Refining a Minibinder Against an Ancylostoma Sugar Phosphate Phosphatase

The target is a sugar phosphate phosphatase from the hookworm Ancylostoma; the sequence shown may be a single domain of it.
Target sequence: MKSFAPELYRELTEASIIIFKGDLNYRKLVGDREWPYETPFKTALCGFLPAPVLAVRTLKAETVAGLPEDVAERMRNEPDRKWMITGDYGVAQLAF

The site combines a helix carrying Leu8, Glu11, Leu12 and Glu14, a strand running from Ser16 to Lys21, the turn and short helix at Gly22 to Asn25, and an oily patch with Leu54, Val56 and Ala92. The binder is a 64-residue minibinder.
Starting binder: NEIFIIRINPQDRRRARMLRISERGGRPVYEVRYITLEEAARRVGGPSPHLAHFVLAILRRLAQ

Computed backbone of the complex, before any changes:
């Protein structure tokens, strides 16, 4: 997951910030695995932090981390996991 | 799905180099721009003024 062409890796390490938009990019960023919702976002990056990272996406899959506890509880308890179908929740998560 | 790699210009902290990586027909598309922090934030935000404002606040903090 962290293998990049040398030119791209240099771009990442020299950046002031790296911004990932979209659900697919987010899932790749956190290793496309199920995390407990409360797992800190930085932990879910598994050491990928060449520069500050911002991830922005609509929540439509259980591949999510770094949610506040009250939000995680509400989403976990939602009937039939409606939020995965409707996309009712959006997040912006910053690690540095 | 887009990735923005933004490097604030160390000699002019109001400006940045923005590399945008997107996809067309399954292939990566790369676009480089040399722009202000305000314009970079607008492009990241797209149709979302809230996201643009949030990004601009972050960029300004990083530029201090």
């Amino acid at each position: 997951m962290k293998s990049f062409a040398p030119e791209l890796y240099r771009e990442l390490t020299e950046a002031s910030i790296i911004i990932f938009k979209g659900d697919l990019n987010y899932r790749k960023l956190v290793g496309d695995r199920e995390w407990p919702y409360e797992t800190p976002f930085k932990t879910a990056l598994c050491g990928f932090l060449p520069a500050p990272v911002l991830a922005v996406r609509t929540l439509k899959a259980e591949t999510v981390a770094g949610l506040p506890e009250d939000v995680a509880e509400r989403m976990r308890n939602e009937p039939d996991r409606k939020w995965m179908i409707t996309g009712d929740y959006g997040v912006a998560q910053l690690a540095f | 799905n887009e990735i923005f790699i933004i490097r604030i210009n160390p000699q002019d902290r109001r400006r940045a180099r923005m590399l945008r990586i997107s996809e067309r027909g399954g292939r990566p598309v790369y676009e480089v721009r040399y722009i202000t922090l305000e314009e970079a934030a607008r492009r990241v935000g797209g149709p979302s003024p809230h996201l643009a404002h949030f990004v601009l606040a972050i960029l300004r903090r990083l530029a201090q």

In the starting model, the binder's first strand pairs through its backbone with the target strand. Binder Glu2 forms a salt bridge with target Lys21, and binder Arg17 forms one with target Glu11. Binder Leu51 and Phe54, on the second helix, cover the oily patch. Every structure and every outcome here is computed; nothing has been measured in an assay. Each step makes one substitution in the running best, which changes only when a step improves on it.

1. Q: Binder Ser48 sits in a loop. Is Ser48→Asn harmful or helpful?
A: Helpful, by prediction, so Asn48 is carried forward. Neither Ser48 nor Asn48 steadily touches the target. Elsewhere, binder Ile21 gains contact with target Leu8, while binder Phe54 loses target Leu54 but keeps Ala92. Both side chains are polar and uncharged, and the contacts do not clearly explain the gain.

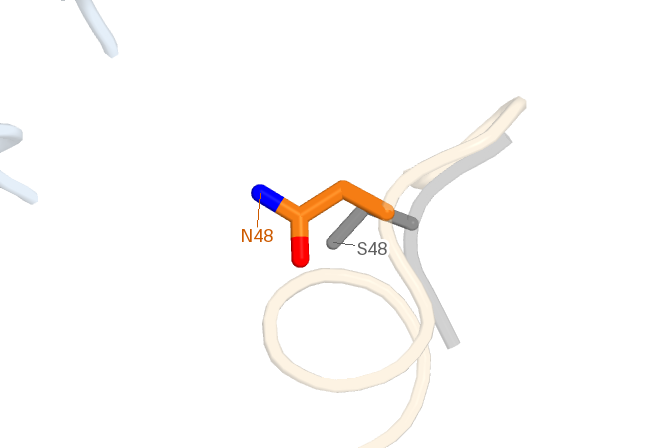
Close-up of Ser48→Asn, with the old side chain in gray and the new one in orange; target residues would be blue, but none is close enough to be drawn. Dashes in these pictures mark polar contacts in a single prediction; the description keeps to bonds found in a majority of the models.

2. Q: Binder Asp12 lies in the loop after the first strand. How would Asp12→Asn change the binder's engagement with the target?
A: It is predicted to weaken engagement, so Asp12 stays. Neither side chain reaches the target, but binder Ile21 loses its contact with target Leu8. The substitution removes a negative charge, so the harm may arise within the binder; that is an inference, not something the contacts show.

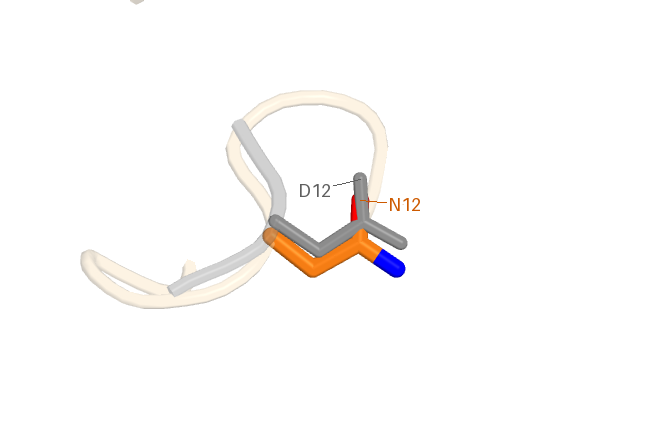
Close-up of Asp12→Asn, with no target residue close enough to be drawn.

3. Q: Someone comparing a panel of designs asks about the first strand: does Glu2→Asp make the binder stick better to the target?
A: No, predicted binding stays roughly where it was, and Glu2 is kept. Glu2 forms a salt bridge with target Lys21, and its backbone bonds to Lys21 and Asn25. Asp2 keeps the backbone bonds but loses the salt bridge, plausibly because its side chain is shorter. Binder Asn1 gains a backbone bond to target Asn25, and binder Leu51 now touches Lys21.

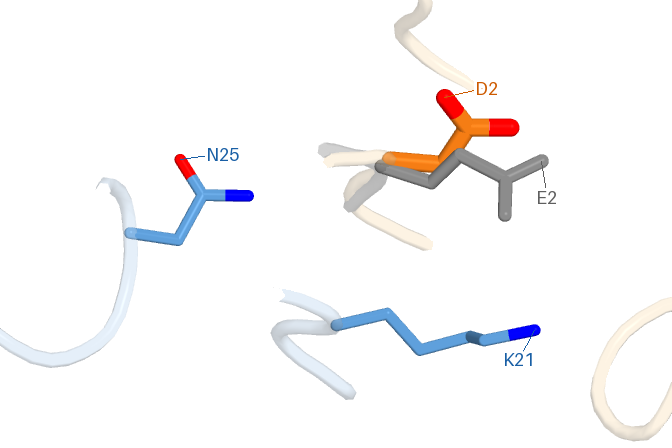
Close-up of Glu2→Asp, with target Lys21 and Asn25 drawn.

4. Q: Binder Phe54 is on the second helix. Predict the direction in which Phe54→Leu shifts affinity for the target.
A: Downward; affinity is predicted to drop, and Phe54 remains. Phe54 rests against target Ala92, whereas the smaller, non-aromatic Leu54 touches target Trp83 instead. Binder Leu51 gains Lys21, and binder Ile21 loses Leu8. One oily contact has replaced another, so the contacts alone do not settle why the design does worse.

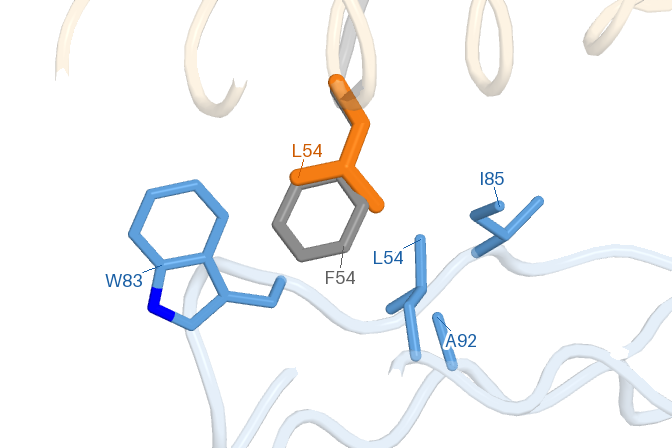
Close-up of Phe54→Leu, with target Leu54, Trp83, Ile85 and Ala92 drawn.

5. Q: Returning to the first strand, is Glu2→Leu tolerated without loss of affinity?
A: Yes, tolerated, with predicted affinity about unchanged; the running best keeps Glu2. Leu2 has no charge, so the salt bridge with target Lys21 disappears, yet the backbone bonds to Lys21 and Asn25 remain. As with Asp2, this suggests that the backbone pairing matters more here than the salt bridge.

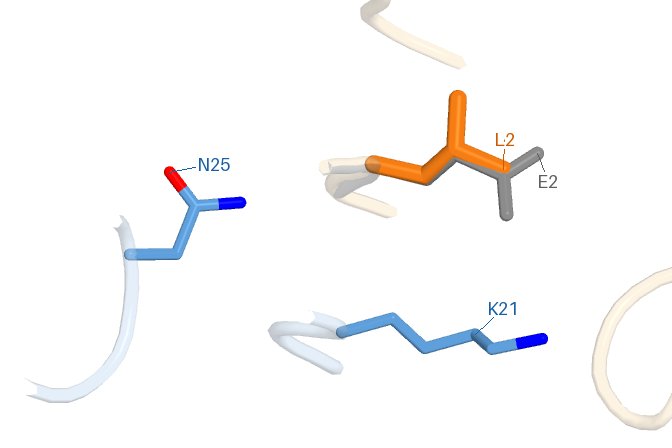
Close-up of Glu2→Leu, with target Lys21 and Asn25 drawn.

6. Q: Binder Asn1 begins the chain, beside the target's turn. Does Asn1→Asp sacrifice binding strength?
A: Yes, the prediction is that strength is sacrificed, so Asn1 stays. Both side chains touch target Gly22 and Asn25 and bond to the backbone of Leu24 and Asn25. Asp1 brings a negative charge close to target Asp23, and repulsion may be the cost. Binder Ile21 also loses target Leu8.

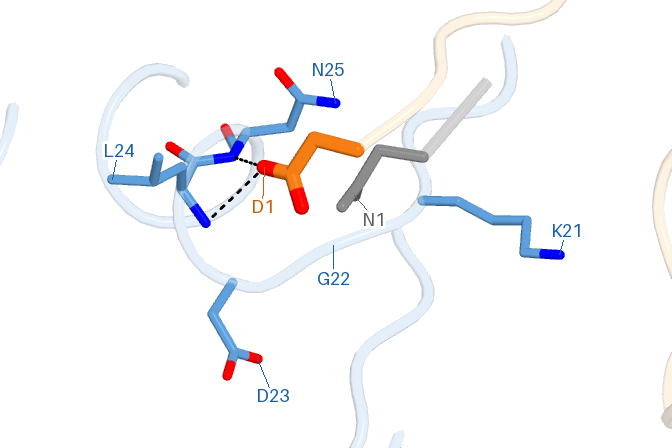
Close-up of Asn1→Asp, with target Lys21, Gly22, Asp23, Leu24 and Asn25 drawn.

7. Q: Binder Ile21 is on the second strand. Is Ile21→Trp harmful or helpful?
A: Neither, apparently; the predicted result is about the same, and Ile21 is retained. Ile21 touches target Leu8, while the larger, aromatic Trp21 reaches Ala5, Glu7 and Leu8. Binder Leu19 gains Leu8, but binder Phe4 loses Ile19. The extra reach may simply be offset by that loss.

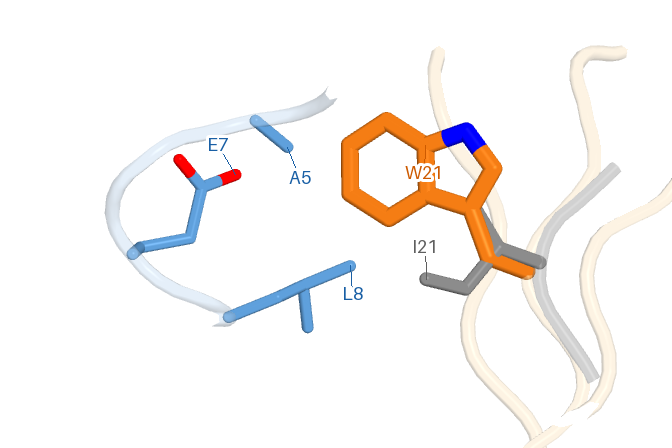
Close-up of Ile21→Trp, with target Ala5, Glu7 and Leu8 drawn.

8. Q: Binder Met18 is also on the second strand. How would Met18→Gln change the binder's engagement with the target?
A: It is predicted to strengthen engagement, so Gln18 joins Asn48 in the running best. Neither Met18 nor Gln18 steadily touches the target, and binder Phe4 even loses its side-chain contact with target Ile19. A polar side chain may suit this position better than an oily one, but the contacts do not show why.

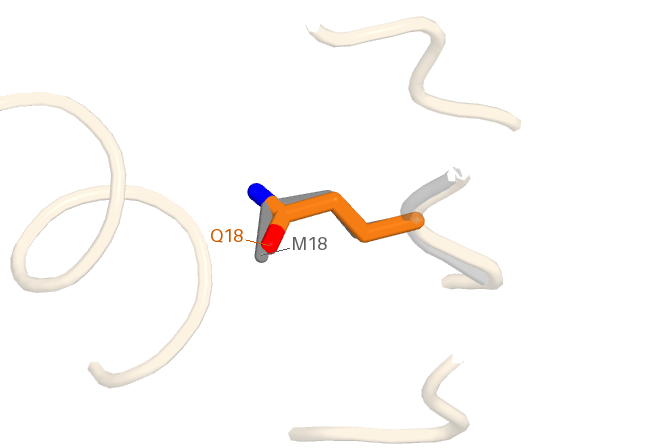
Close-up of Met18→Gln, with no target residue close enough to be drawn.

9. Q: For another design in the panel, the question concerns the third strand: does Thr36→Pro make the binder stick better to the target?
A: No, predicted binding stays roughly where it was, and Thr36 is kept. Neither residue touches the target. Proline lacks the backbone hydrogen needed to donate a hydrogen bond, but no bond to the target depends on this position.

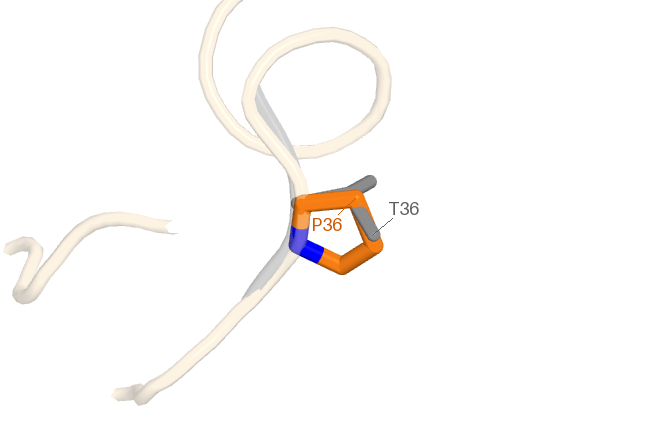
Close-up of Thr36→Pro, with no target residue close enough to be drawn.

10. Q: Next door on the third strand, predict the direction in which Ile35→Val shifts affinity for the target.
A: Neither direction; predicted affinity is about unchanged, and Ile35 remains. Both side chains are away from the target. Val is oily like Ile and only slightly smaller, which likely explains the small effect.

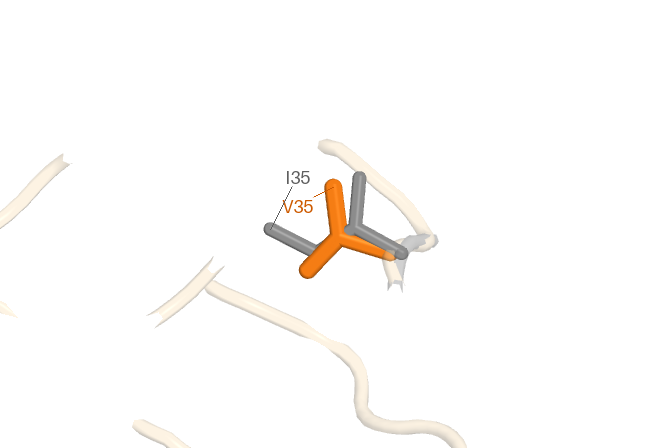
Close-up of Ile35→Val, with no target residue close enough to be drawn.

11. Q: Binder Tyr30 is on the same strand. Is Tyr30→Phe tolerated without loss of affinity?
A: Yes, tolerated, with predicted affinity about unchanged; Tyr30 stays. The substitution removes a hydroxyl group but keeps the aromatic ring. Neither version touches the target, so the hydroxyl had no bond there to lose.

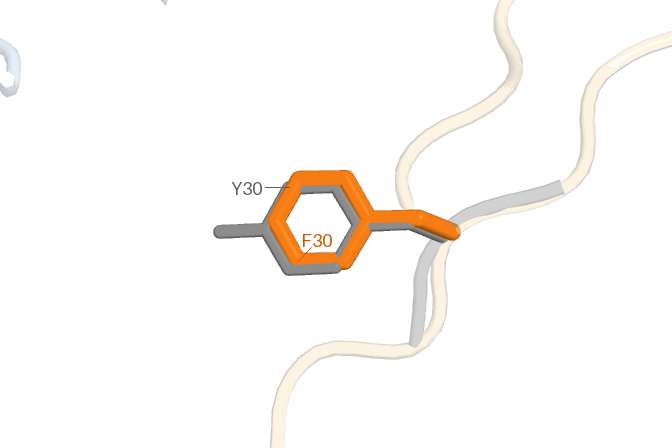
Close-up of Tyr30→Phe, with no target residue close enough to be drawn.

12. Q: Binder Gly25 lies in a loop. Does Gly25→Asp sacrifice binding strength?
A: No, strength is predicted to be about preserved, though not improved, so Gly25 is kept. Asp25 adds a negative charge, but neither residue has a steady target contact. The charge is probably too far from the interface to matter much.

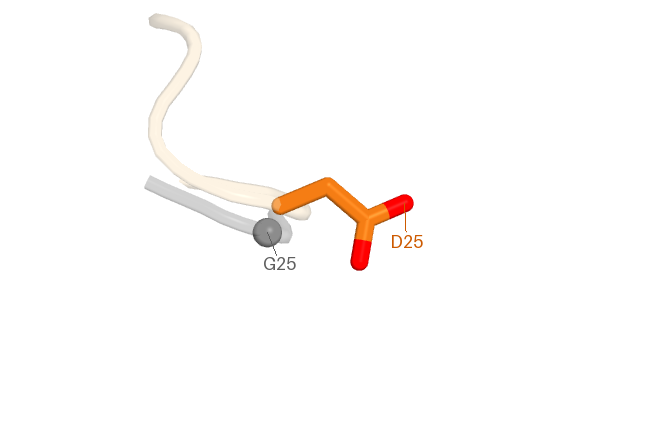
Close-up of Gly25→Asp, with no target residue close enough to be drawn.

13. Q: Back on the second helix, now with Gln18 in place, is Phe54→Asp harmful or helpful?
A: Neither, apparently; the prediction is about the same, and Phe54 is retained. Phe54 touches target Ala92, while the charged Asp54 touches nothing steadily. Binder Asn1 also loses target Leu24. Losing an aromatic contact without a predicted penalty is surprising, and the contacts do not explain it.

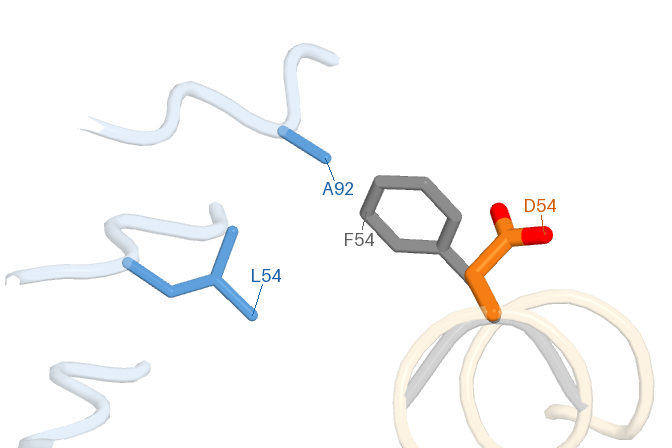
Close-up of Phe54→Asp, with target Leu54 and Ala92 drawn.

14. Q: Binder Arg17 is on the second strand, facing the target's first helix. How would Arg17→Lys change the binder's engagement with the target?
A: It is predicted to leave engagement about unchanged, and Arg17 stays. Arg17 and Lys17 both form a salt bridge with target Glu11. Keeping the positive charge likely accounts for the similar result, even though binder Asn1 loses target Leu24.

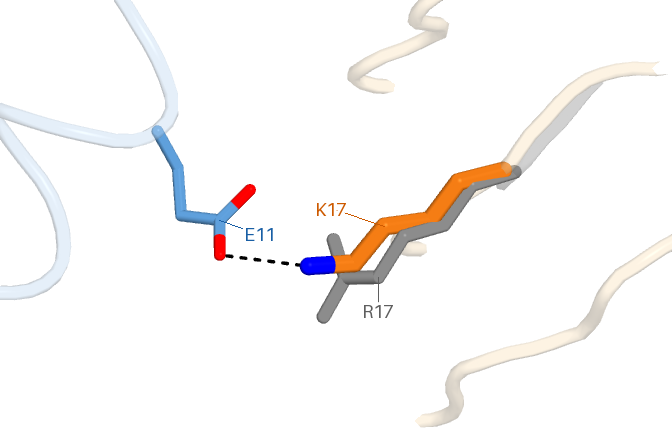
Close-up of Arg17→Lys, with target Glu11 drawn.

15. Q: The panel returns to the first strand: does Phe4→Val make the binder stick better to the target?
A: No, predicted binding stays roughly where it was, and Phe4 is kept. Both residues pair through the backbone with target Ile19, but the smaller Val4 loses Phe4's contact with Lys21. Binder Val55 loses Ile19, while Glu2 gains a contact with Lys21, Ile5 with Ala15 and Ile58 with Leu94. These gains may offset the losses.

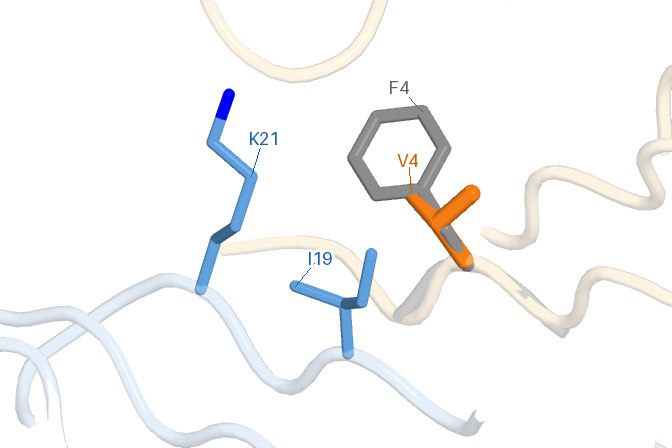
Close-up of Phe4→Val, with target Ile19 and Lys21 drawn.

16. Q: At the start of the chain, predict the direction in which Asn1→Ser shifts affinity for the target.
A: Neither direction; predicted affinity is about unchanged, and Asn1 remains. Asn1 touches target Gly22, Leu24 and Asn25 and bonds to the backbone of the last two. The smaller Ser1 keeps only a hydrogen bond to Asn25. Unlike Asp1, it adds no negative charge near target Asp23, which may be why it is tolerated.

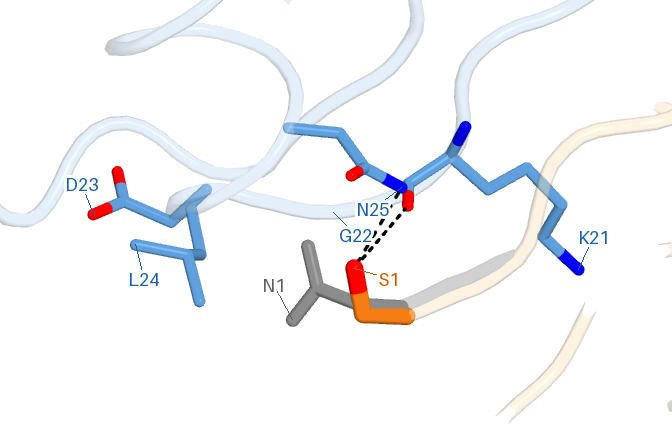
Close-up of Asn1→Ser, with target Lys21, Gly22, Asp23, Leu24 and Asn25 drawn.

17. Q: Binder Ile3 is on the first strand. Is Ile3→Ser tolerated without loss of affinity?
A: Yes, tolerated, with predicted affinity about unchanged; Ile3 stays. Both residues touch target Phe20. Ser3 is less oily but adds a hydrogen bond to target Asn25, which may compensate. Binder Phe54 loses Ala92.

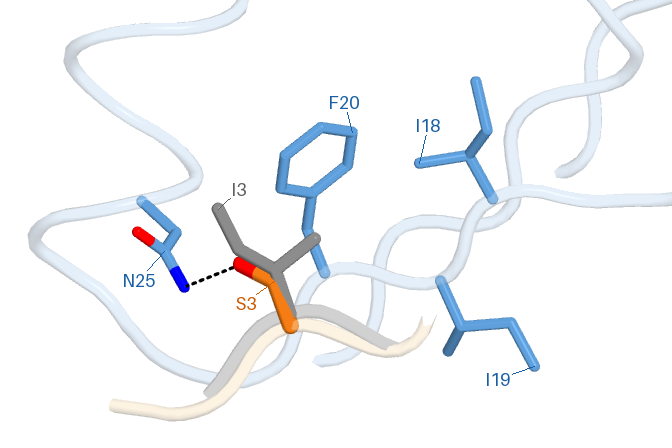
Close-up of Ile3→Ser, with target Ile18, Ile19, Phe20 and Asn25 drawn.

18. Q: Binder Leu19 is on the second strand. Does Leu19→Met sacrifice binding strength?
A: No, strength is predicted to be about preserved, but without a gain, so Leu19 is kept. Both side chains rest against target Glu11. They are oily and similar in size, which probably explains the small effect.

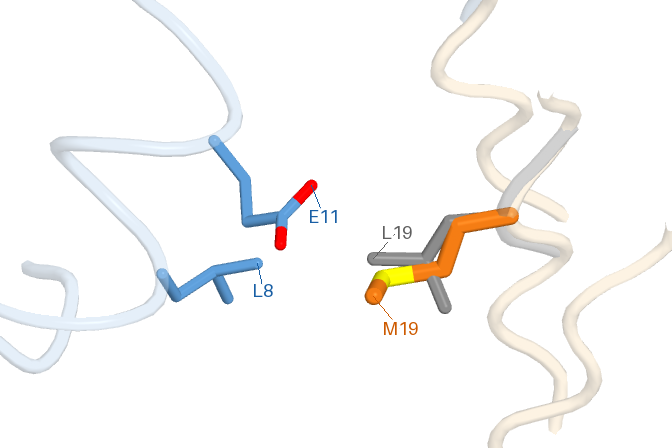
Close-up of Leu19→Met, with target Leu8 and Glu11 drawn.

The overall best is the running best set at step 8, which carries Ser48→Asn and Met18→Gln. It is predicted to be better than the start, and its modelled interface is confident.
Final binder: NEIFIIRINPQDRRRARQLRISERGGRPVYEVRYITLEEAARRVGGPNPHLAHFVLAILRRLAQ

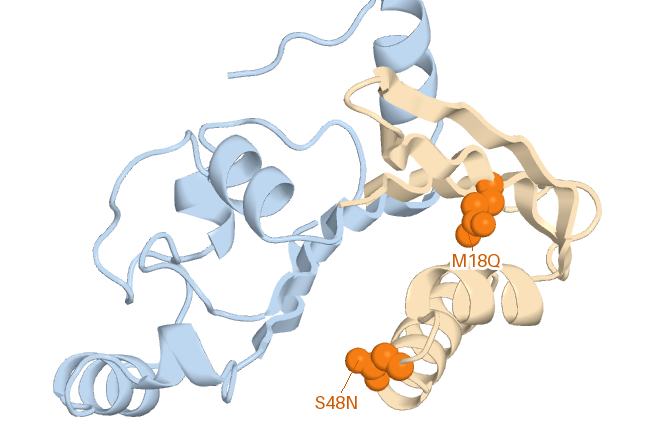
The whole final complex, with the target in pale blue, the binder in pale orange and the side chains that differ from the start shown as orange spheres.

What this target wants from a binder

The predictions favor a first strand that pairs through its backbone with target residues Ser16 to Lys21. Side chains there have some freedom: position 2 accepts Glu, Asp or Leu, position 3 accepts Ile or Ser, and position 4 accepts Phe or Val, all with little predicted change. Ile5 and Ile6 supply oily contacts to Glu11, Leu12 and Ile17, but no step tests them.

Position 1, beside the target's turn, favors a small, uncharged polar residue such as Asn or Ser; Asp is best avoided. Position 17 suits a positive charge facing target Glu11, and position 19 an oily side chain. At position 21, Ile or Trp can meet target Leu8. That contact appears with the first improvement and vanishes in all three weaker designs, so it is worth watching, though it may be a symptom rather than a cause.

Position 54 remains uncertain. Leu is predicted to be worse before Gln18 is present, yet Asp is neutral afterward, so an aromatic residue is a cautious choice rather than a proven need. Leu51, Val55 and Leu62 add oily contacts that no step tests.

Finally, residues away from the target still count. Both predicted gains, Asn48 and Gln18, come from side chains without steady target contact, and so does the loss from Asn12. The predictions favor keeping Asp12 and trying polar residues at such positions, without assuming that every distant change will matter.